# Substitutions in a minibinder against an anti-sigma factor antagonist

The target is a bacterial anti-sigma factor antagonist. Its site is a mostly helical surface of nonpolar side chains, serines and basic residues.

Target sequence: MIGVKGLFSVKDFFWEYIVKLDKREEKGVMIVTASEKIDGITSPELENFLTDLIQKTTSNIILDCSDLKYISSAGLRVVLVTAKKLRAQNRELFLSGLNGPAKDVFQLSGFYSILKIFDTTAQALEQE

Starting minibinder, 63 residues: SNHDMSDEEEEKIKKMLDALDKIVALTEEAAEEGDEEEAEELIELQKELQEKIEDFVIEILNN

Here is the predicted structure of the unmutated complex.
Amino acid sequence: MIGVKGLFSVKDFFWEYIVKLDKREEKGVMIVTASEKIDGITSPELENFLTDLIQKTTSNIILDCSDLKYISSAGLRVVLVTAKKLRAQNRELFLSGLNGPAKDVFQLSGFYSILKIFDTTAQALEQE
Amino acid sequence: SNHDMSDEEEEKIKKMLDALDKIVALTEEAAEEGDEEEAEELIELQKELQEKIEDFVIEILNN
């Protein structure tokens, strides 16, 4: 009896519509890595992830965008909602590593000049 | 709740960002059609909307 369940998981068929979210703590700061795409389909997953993290932590949060390939208006809304929630708790949202089309979206919308954005996560970590 | 974005604030930013997306698409169409005068007018509209978005986001984050 030969099983092939691991070859064709649902994740493998829908990887174009998946954001990858990981978290780690470094120097007392929570770092969230967002990879792939944040759009109208994947932005609720990001929002839920960040909301849960805000409730369970007290530190500033760095959103590491170095592997983020794309972000839509729905994603920008989540970033703003998150920044506002953190500000209400005297915490900050920092972004790092924006590049390519995702950076262009932040610049075009005007968000880039207003949000606290750094070239690298290391630079964001130096903010206290 | 007093510190979260209100439903009205979320709807407003959604509308502004949607409008920006539409203006960008129209600008690209005008440029592809060679209508440089319309493309320039739309680029100016993009800048005006960008400034309004910036002002609103600053207001949201400071309240």
């Amino acid at each position: 009896m030969i099983g092939v369940k691991g070859l064709f998981s649902v994740k493998d068929f829908f990887w174009e519509y998946i954001v990858k979210l990981d978290k780690r703590e470094e120097k007392g700061v929570m770092i969230v890595t967002a990879s792939e795409k944040i759009d109208g389909i994947t932005s609720p997953e990001l929002e839920n992830f960040l909301t849960d993290l805000i409730q369970k932590t007290t530190s500033n949060i760095i959103l590491d965008c170095s592997d983020l390939k794309y972000i839509s208006s729905a994603g920008l809304r989540v970033v703003l909602v998150t920044a506002k929630k953190l500000r209400a708790q005297n915490r900050e949202l920092f972004l790092s590593g924006l590049n390519g089309p995702a950076k262009d979206v932040f610049q075009l919308s005007g968000f880039y000049s207003i949000l606290k954005i750094f070239d690298t996560t290391a630079q964001a970590l130096e903010q206290e | 709740s007093n510190h979260d974005m209100s439903d009205e604030e979320e709807e407003k930013i959604k509308k502004m960002l949607d409008a920006l997306d539409k203006i960008v698409a129209l600008t690209e169409e005008a440029a592809e059609e060679g209508d440089e005068e319309e493309a320039e007018e739309l680029i100016e509209l993009q800048k005006e909307l960008q400034e309004k978005i910036e002002d609103f986001v600053i207001e949201i984050l400071n309240n």

All structures and binding effects here come from computation, not experiment. Each mutant is built on and compared with the baseline, the best design so far. Substitutions are always in the binder, and target residues are labelled as such.

## Ile58→Tyr + Ile60→Tyr

In helix 2, Ile58 rests against target Ile114, and Ile60 against target Leu80 and Lys84. Predicted binding is greatly reduced. Tyr60 adds target Val81, but Tyr58 only grazes its partner and Ile53 loses target Phe111, suggesting that one or both rings disturb the fit.

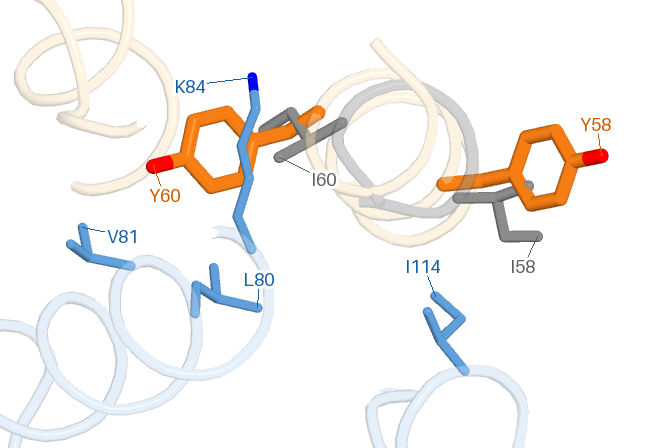
Ile58→Tyr and Ile60→Tyr by target Leu80, Val81, Lys84 and Ile114, with old side chains gray, new ones orange and target residues blue. The close-ups each come from a single predicted structure, whose polar contacts are dashed; some don't hold up in repeat predictions, and the text doesn't count them.

## Ile53→Leu + Ile60→Gln

Ile53, in helix 2, touches target Phe111, while Ile60 has a backbone hydrogen bond to target Lys84. Predicted affinity falls sharply. The binder cannot be placed reliably, so contacts offer no explanation.

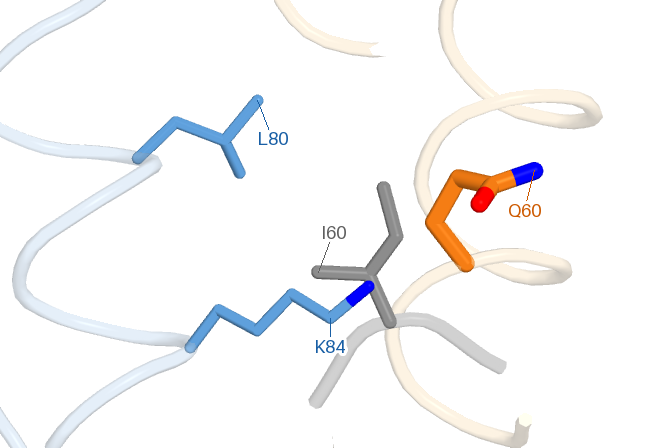
Ile60→Gln beside target Leu80 and Lys84.

## Glu10→Gln + Val57→Gly

Glu10, in helix 1, forms a salt bridge with target Arg77, and Val57, in helix 2, meets target Leu80, Phe111 and Ile114. Predicted binding is improved, and this mutant becomes the baseline. Gln10 hydrogen-bonds to target Arg77 and touches target Val81. Gly57 makes little contact, but Leu61 now reaches target Ile114. Removing the valine may let the helix settle differently, though neither substitution is tested alone.

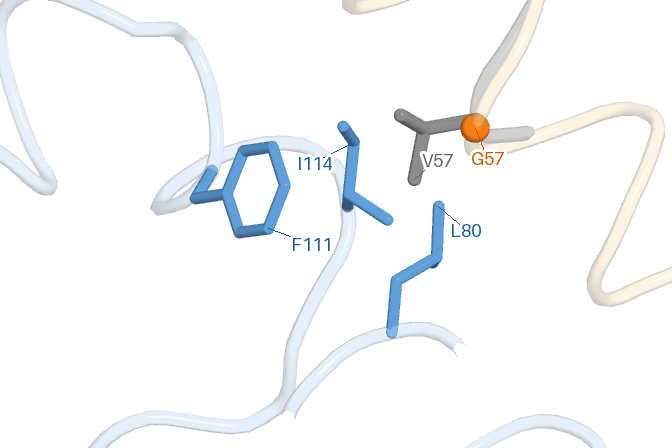
Val57→Gly facing target Leu80, Phe111 and Ile114.

## Gln46→Leu + Ile53→Gln

Gln46, in helix 2, brushes target Leu108, and Ile53 lies against target Phe111. This mutant is a much poorer predicted binder. Leu46 finds no lasting partner, and Gln53 hydrogen-bonds to the backbone of target Ser109, probably a poor exchange for nonpolar contact with an aromatic ring.

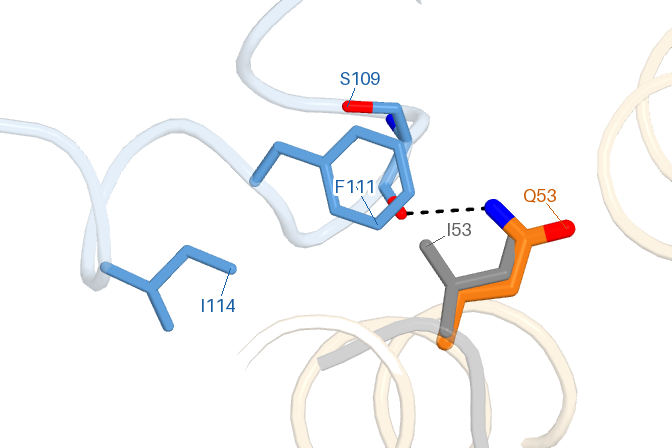
Ile53→Gln near target Ser109, Phe111 and Ile114.

## Leu17→Tyr + Ile60→Met

Leu17, in helix 1, sits among target Ser73, Leu76 and Phe111, while Ile60 contacts target Lys84. Predicted binding is far weaker. No dependable arrangement emerges, so crowding by the tyrosine is only a possibility.

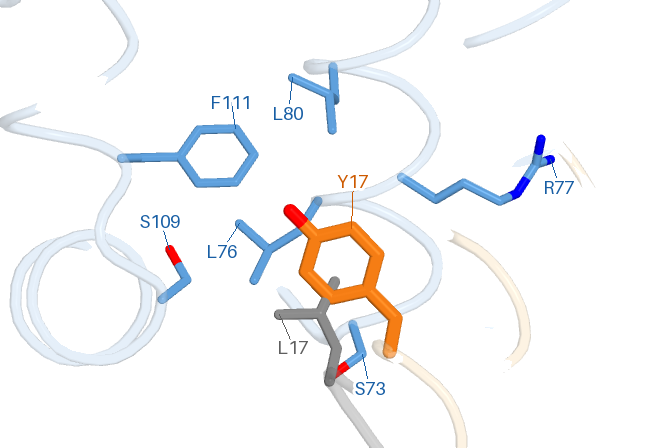
Leu17→Tyr among target Ser73, Leu76 and Phe111.

## Leu61→Ser + Asn63→Asp

Leu61, late in helix 2, touches target Leu80, Ala83, Lys84 and Ile114. The terminal Asn63 has a backbone hydrogen bond to target Lys84. The pair is predicted to impair binding severely. The complex is uncertain, but a small, polar serine would plausibly leave the leucine's patch uncovered.

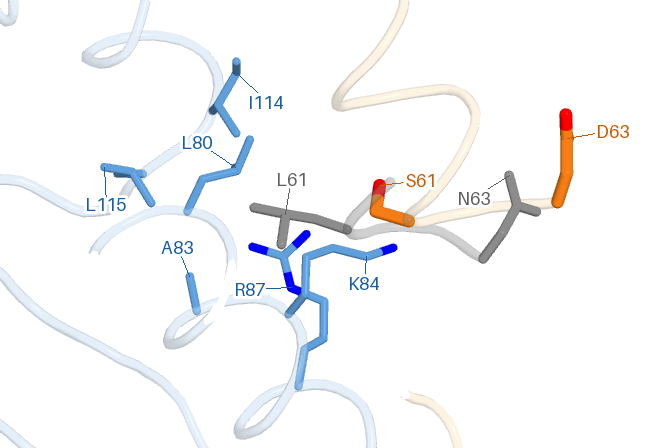
Leu61→Ser and Asn63→Asp by target Leu80, Ala83, Lys84 and Ile114.

## Asn2→His + His3→Leu

In the N-terminal loop, Asn2 has no regular partner and His3 touches target Ala88. Predicted binding is essentially unchanged, and the baseline stays. His2 remains free and Leu3 skims target Lys84 and Ala88, suggesting that this tip contributes little.

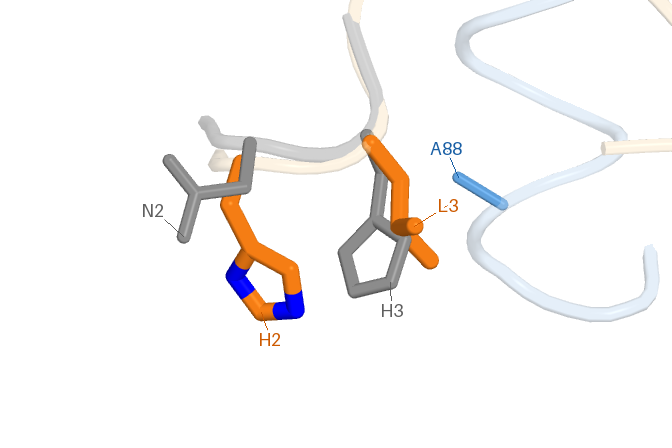
Asn2→His and His3→Leu with target Ala88.

## Lys14→Gln + Ile60→Val

Lys14, in helix 1, makes no persistent contact, and Ile60 leans on target Lys84. Predicted affinity rises, and both substitutions enter the baseline. Gln14 lies along target Arg77 and hydrogen-bonds to it, while Val60 keeps the isoleucine's contacts. A neutral amide likely suits the arginine better than another positive charge does, although the valine may also contribute.

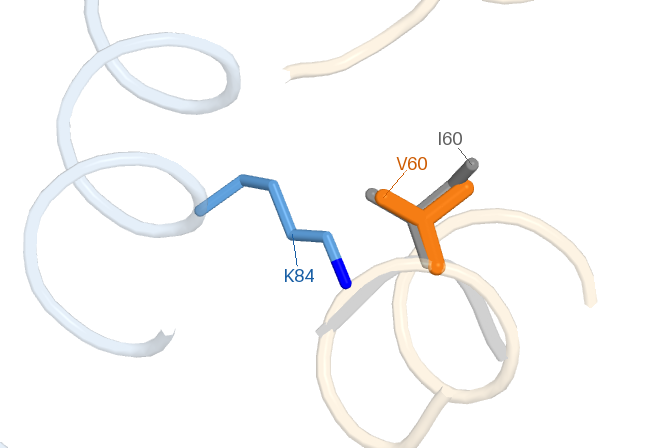
Ile60→Val beside target Lys84.

## Gln50→Ala + Ile53→Arg

Gln50, in helix 2, hydrogen-bonds to the backbone of target Gln107 and Leu108, and Ile53 meets target Phe111. Predicted binding is much weaker. Ala50 cannot make those bonds, and Arg53 bonds to the backbone of target Leu108 instead of covering the aromatic ring. Either loss could account for the decline.

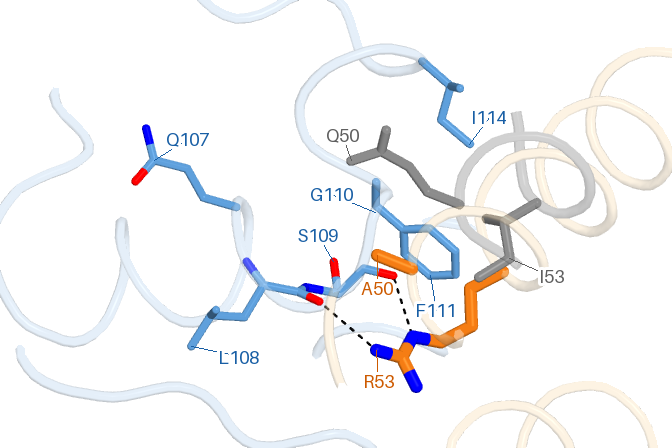
Gln50→Ala and Ile53→Arg along target Gln107 to Phe111.

## Glu54→Leu + Gly57→Arg

Glu54, in helix 2, touches target Gly110 and hydrogen-bonds to target Ser113. Gly57 just reaches target Leu80 and Ile114. Predicted affinity falls steeply. The binder's position is unresolved, but arginine may be too large and charged for this nonpolar spot, and a leucine side chain cannot hydrogen-bond.

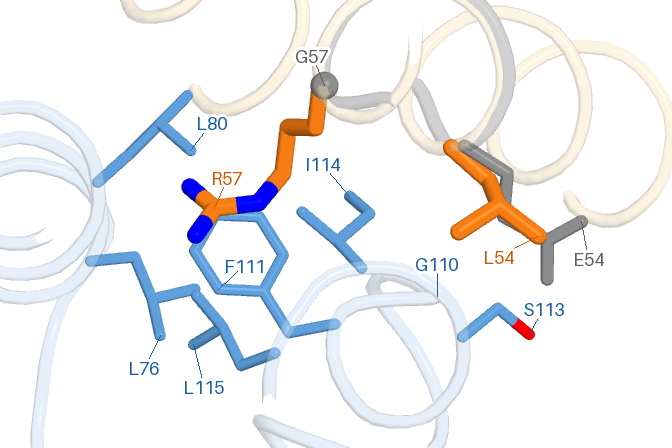
Glu54→Leu and Gly57→Arg, overlaid on the baseline pose, near target Leu80, Gly110, Ser113 and Ile114.

## Leu17→Arg + Ile58→Tyr

Leu17 contacts target Ser73, Leu76 and Phe111, and Ile58 contacts target Ile114. The result is a far poorer predicted binder, with no trustworthy placement. Burying a charge at position 17 is a plausible cost, though Tyr58 also features in an earlier large decline.

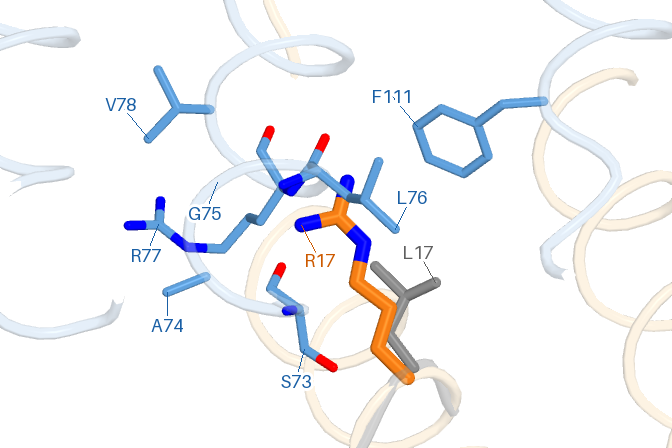
Leu17→Arg, overlaid on the baseline pose, near target Ser73, Leu76 and Phe111.

## Ile13→His + Asp21→Asn

In helix 1, Ile13 rests on target Leu80 and Asp21 hydrogen-bonds to target Ser73. Predicted binding is heavily reduced. The model is too uncertain to show why, although polar histidine may be a poor partner for leucine.

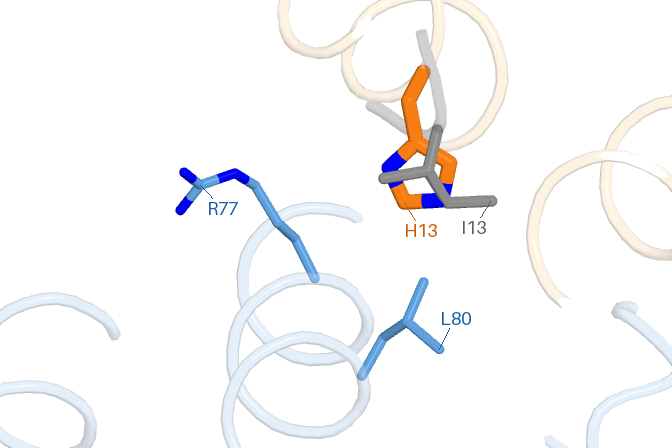
Ile13→His beside target Arg77 and Leu80.

## Met5→Tyr + Leu20→Ile

Met5, in the N-terminal loop, spans target Leu80, Val81 and Lys84. Leu20, in helix 1, meets target Leu108 and Ser109. These substitutions are predicted to impair binding greatly. No clear binding mode emerges, but since both side chains stay largely hydrophobic, shape may be the issue.

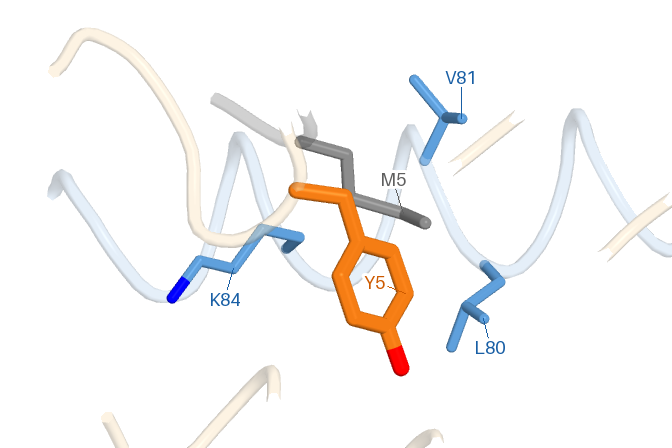
Met5→Tyr, overlaid on the baseline pose, by target Leu80, Val81 and Lys84.

## Gln10→Trp + Asp18→Leu

Gln10 engages target Arg77 and Val81, while Asp18, also in helix 1, grazes target Ser73. Predicted affinity falls a long way. Leu18 has no stable partner, and Trp10 spreads over target Ser73, Leu76, Arg77 and Leu80. The binder's His3, Asp4 and Met5 all lose contacts, so the bulky ring may displace that loop.

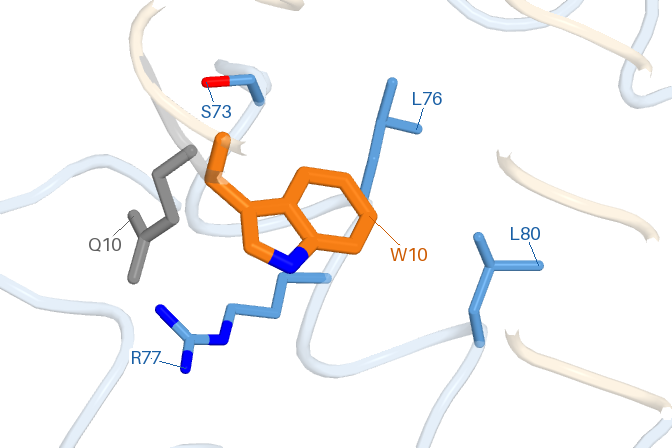
Gln10→Trp, with the old binder overlaid on the new pose, by target Ser73, Leu76, Arg77 and Leu80.

## Gln14→Lys + Leu61→Phe

Gln14 bonds to target Arg77. Leu61 covers the patch around target Ala83 and has a backbone hydrogen bond to target Arg87. Predicted binding is far weaker. Lys14 hardly meets its arginine neighbor, and Phe61 covers the patch without the backbone bond. Charge repulsion and extra bulk may both contribute.

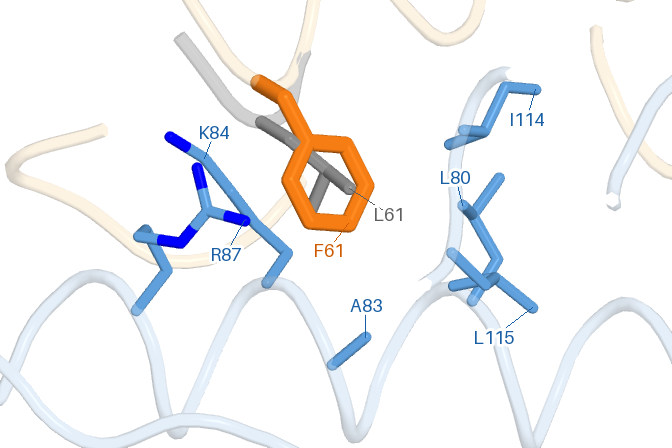
Leu61→Phe among target Leu80, Ala83, Lys84, Arg87 and Ile114.

## Asp18→Ser + Ile58→Asn

Asp18 lightly touches target Ser73, and Ile58 sits against target Ile114. Predicted binding is reduced. Both new residues keep those contacts, but hydrogen bonds from Gln14 to target Arg77 and from Glu54 to target Ser113 disappear. Asparagine is probably a less suitable neighbor for a nonpolar side chain.

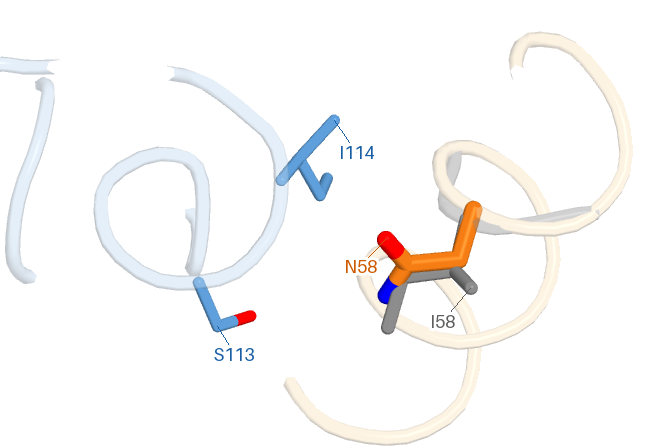
Ile58→Asn beside target Ser113 and Ile114.

## Glu10→Gln + Lys14→Gln + Val57→Gly + Ile60→Val

The best design carries these four substitutions. Its predicted binding is far stronger than that of the starting design, and its interface is modelled with confidence.

Final sequence: SNHDMSDEEQEKIQKMLDALDKIVALTEEAAEEGDEEEAEELIELQKELQEKIEDFGIEVLNN

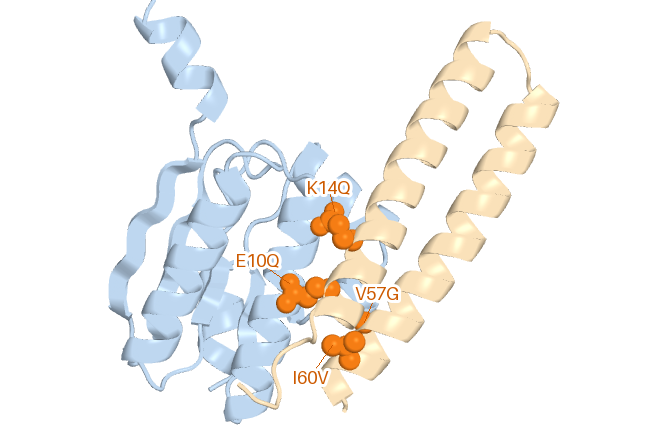
The whole final complex, with the target pale blue, the binder pale orange and the substituted side chains as orange spheres.

## What the target wants from a binder

The predictions favor a nonpolar core of moderately sized side chains: Met5, Ile13 and Leu61 around target Leu80, Leu17 and Ile53 on target Phe111, Leu20 and Val24 on target Leu108, and Ile58 on target Ile114.

Around that core they favor polar partners: neutral Gln10 and Gln14 at target Arg77, Asp4 at target Lys85, Asp21 at target Ser73, Glu54 at target Ser113, and Gln50 on the backbone of target Gln107 and Leu108. Compact residues appear to suit binder positions 57 and 60.

They disfavor adding aromatic bulk, charge or polar groups to the core, and removing hydrogen-bonding side chains at positions 50 and 54. Because every mutant pairs two substitutions, each preference at a single position remains an inference.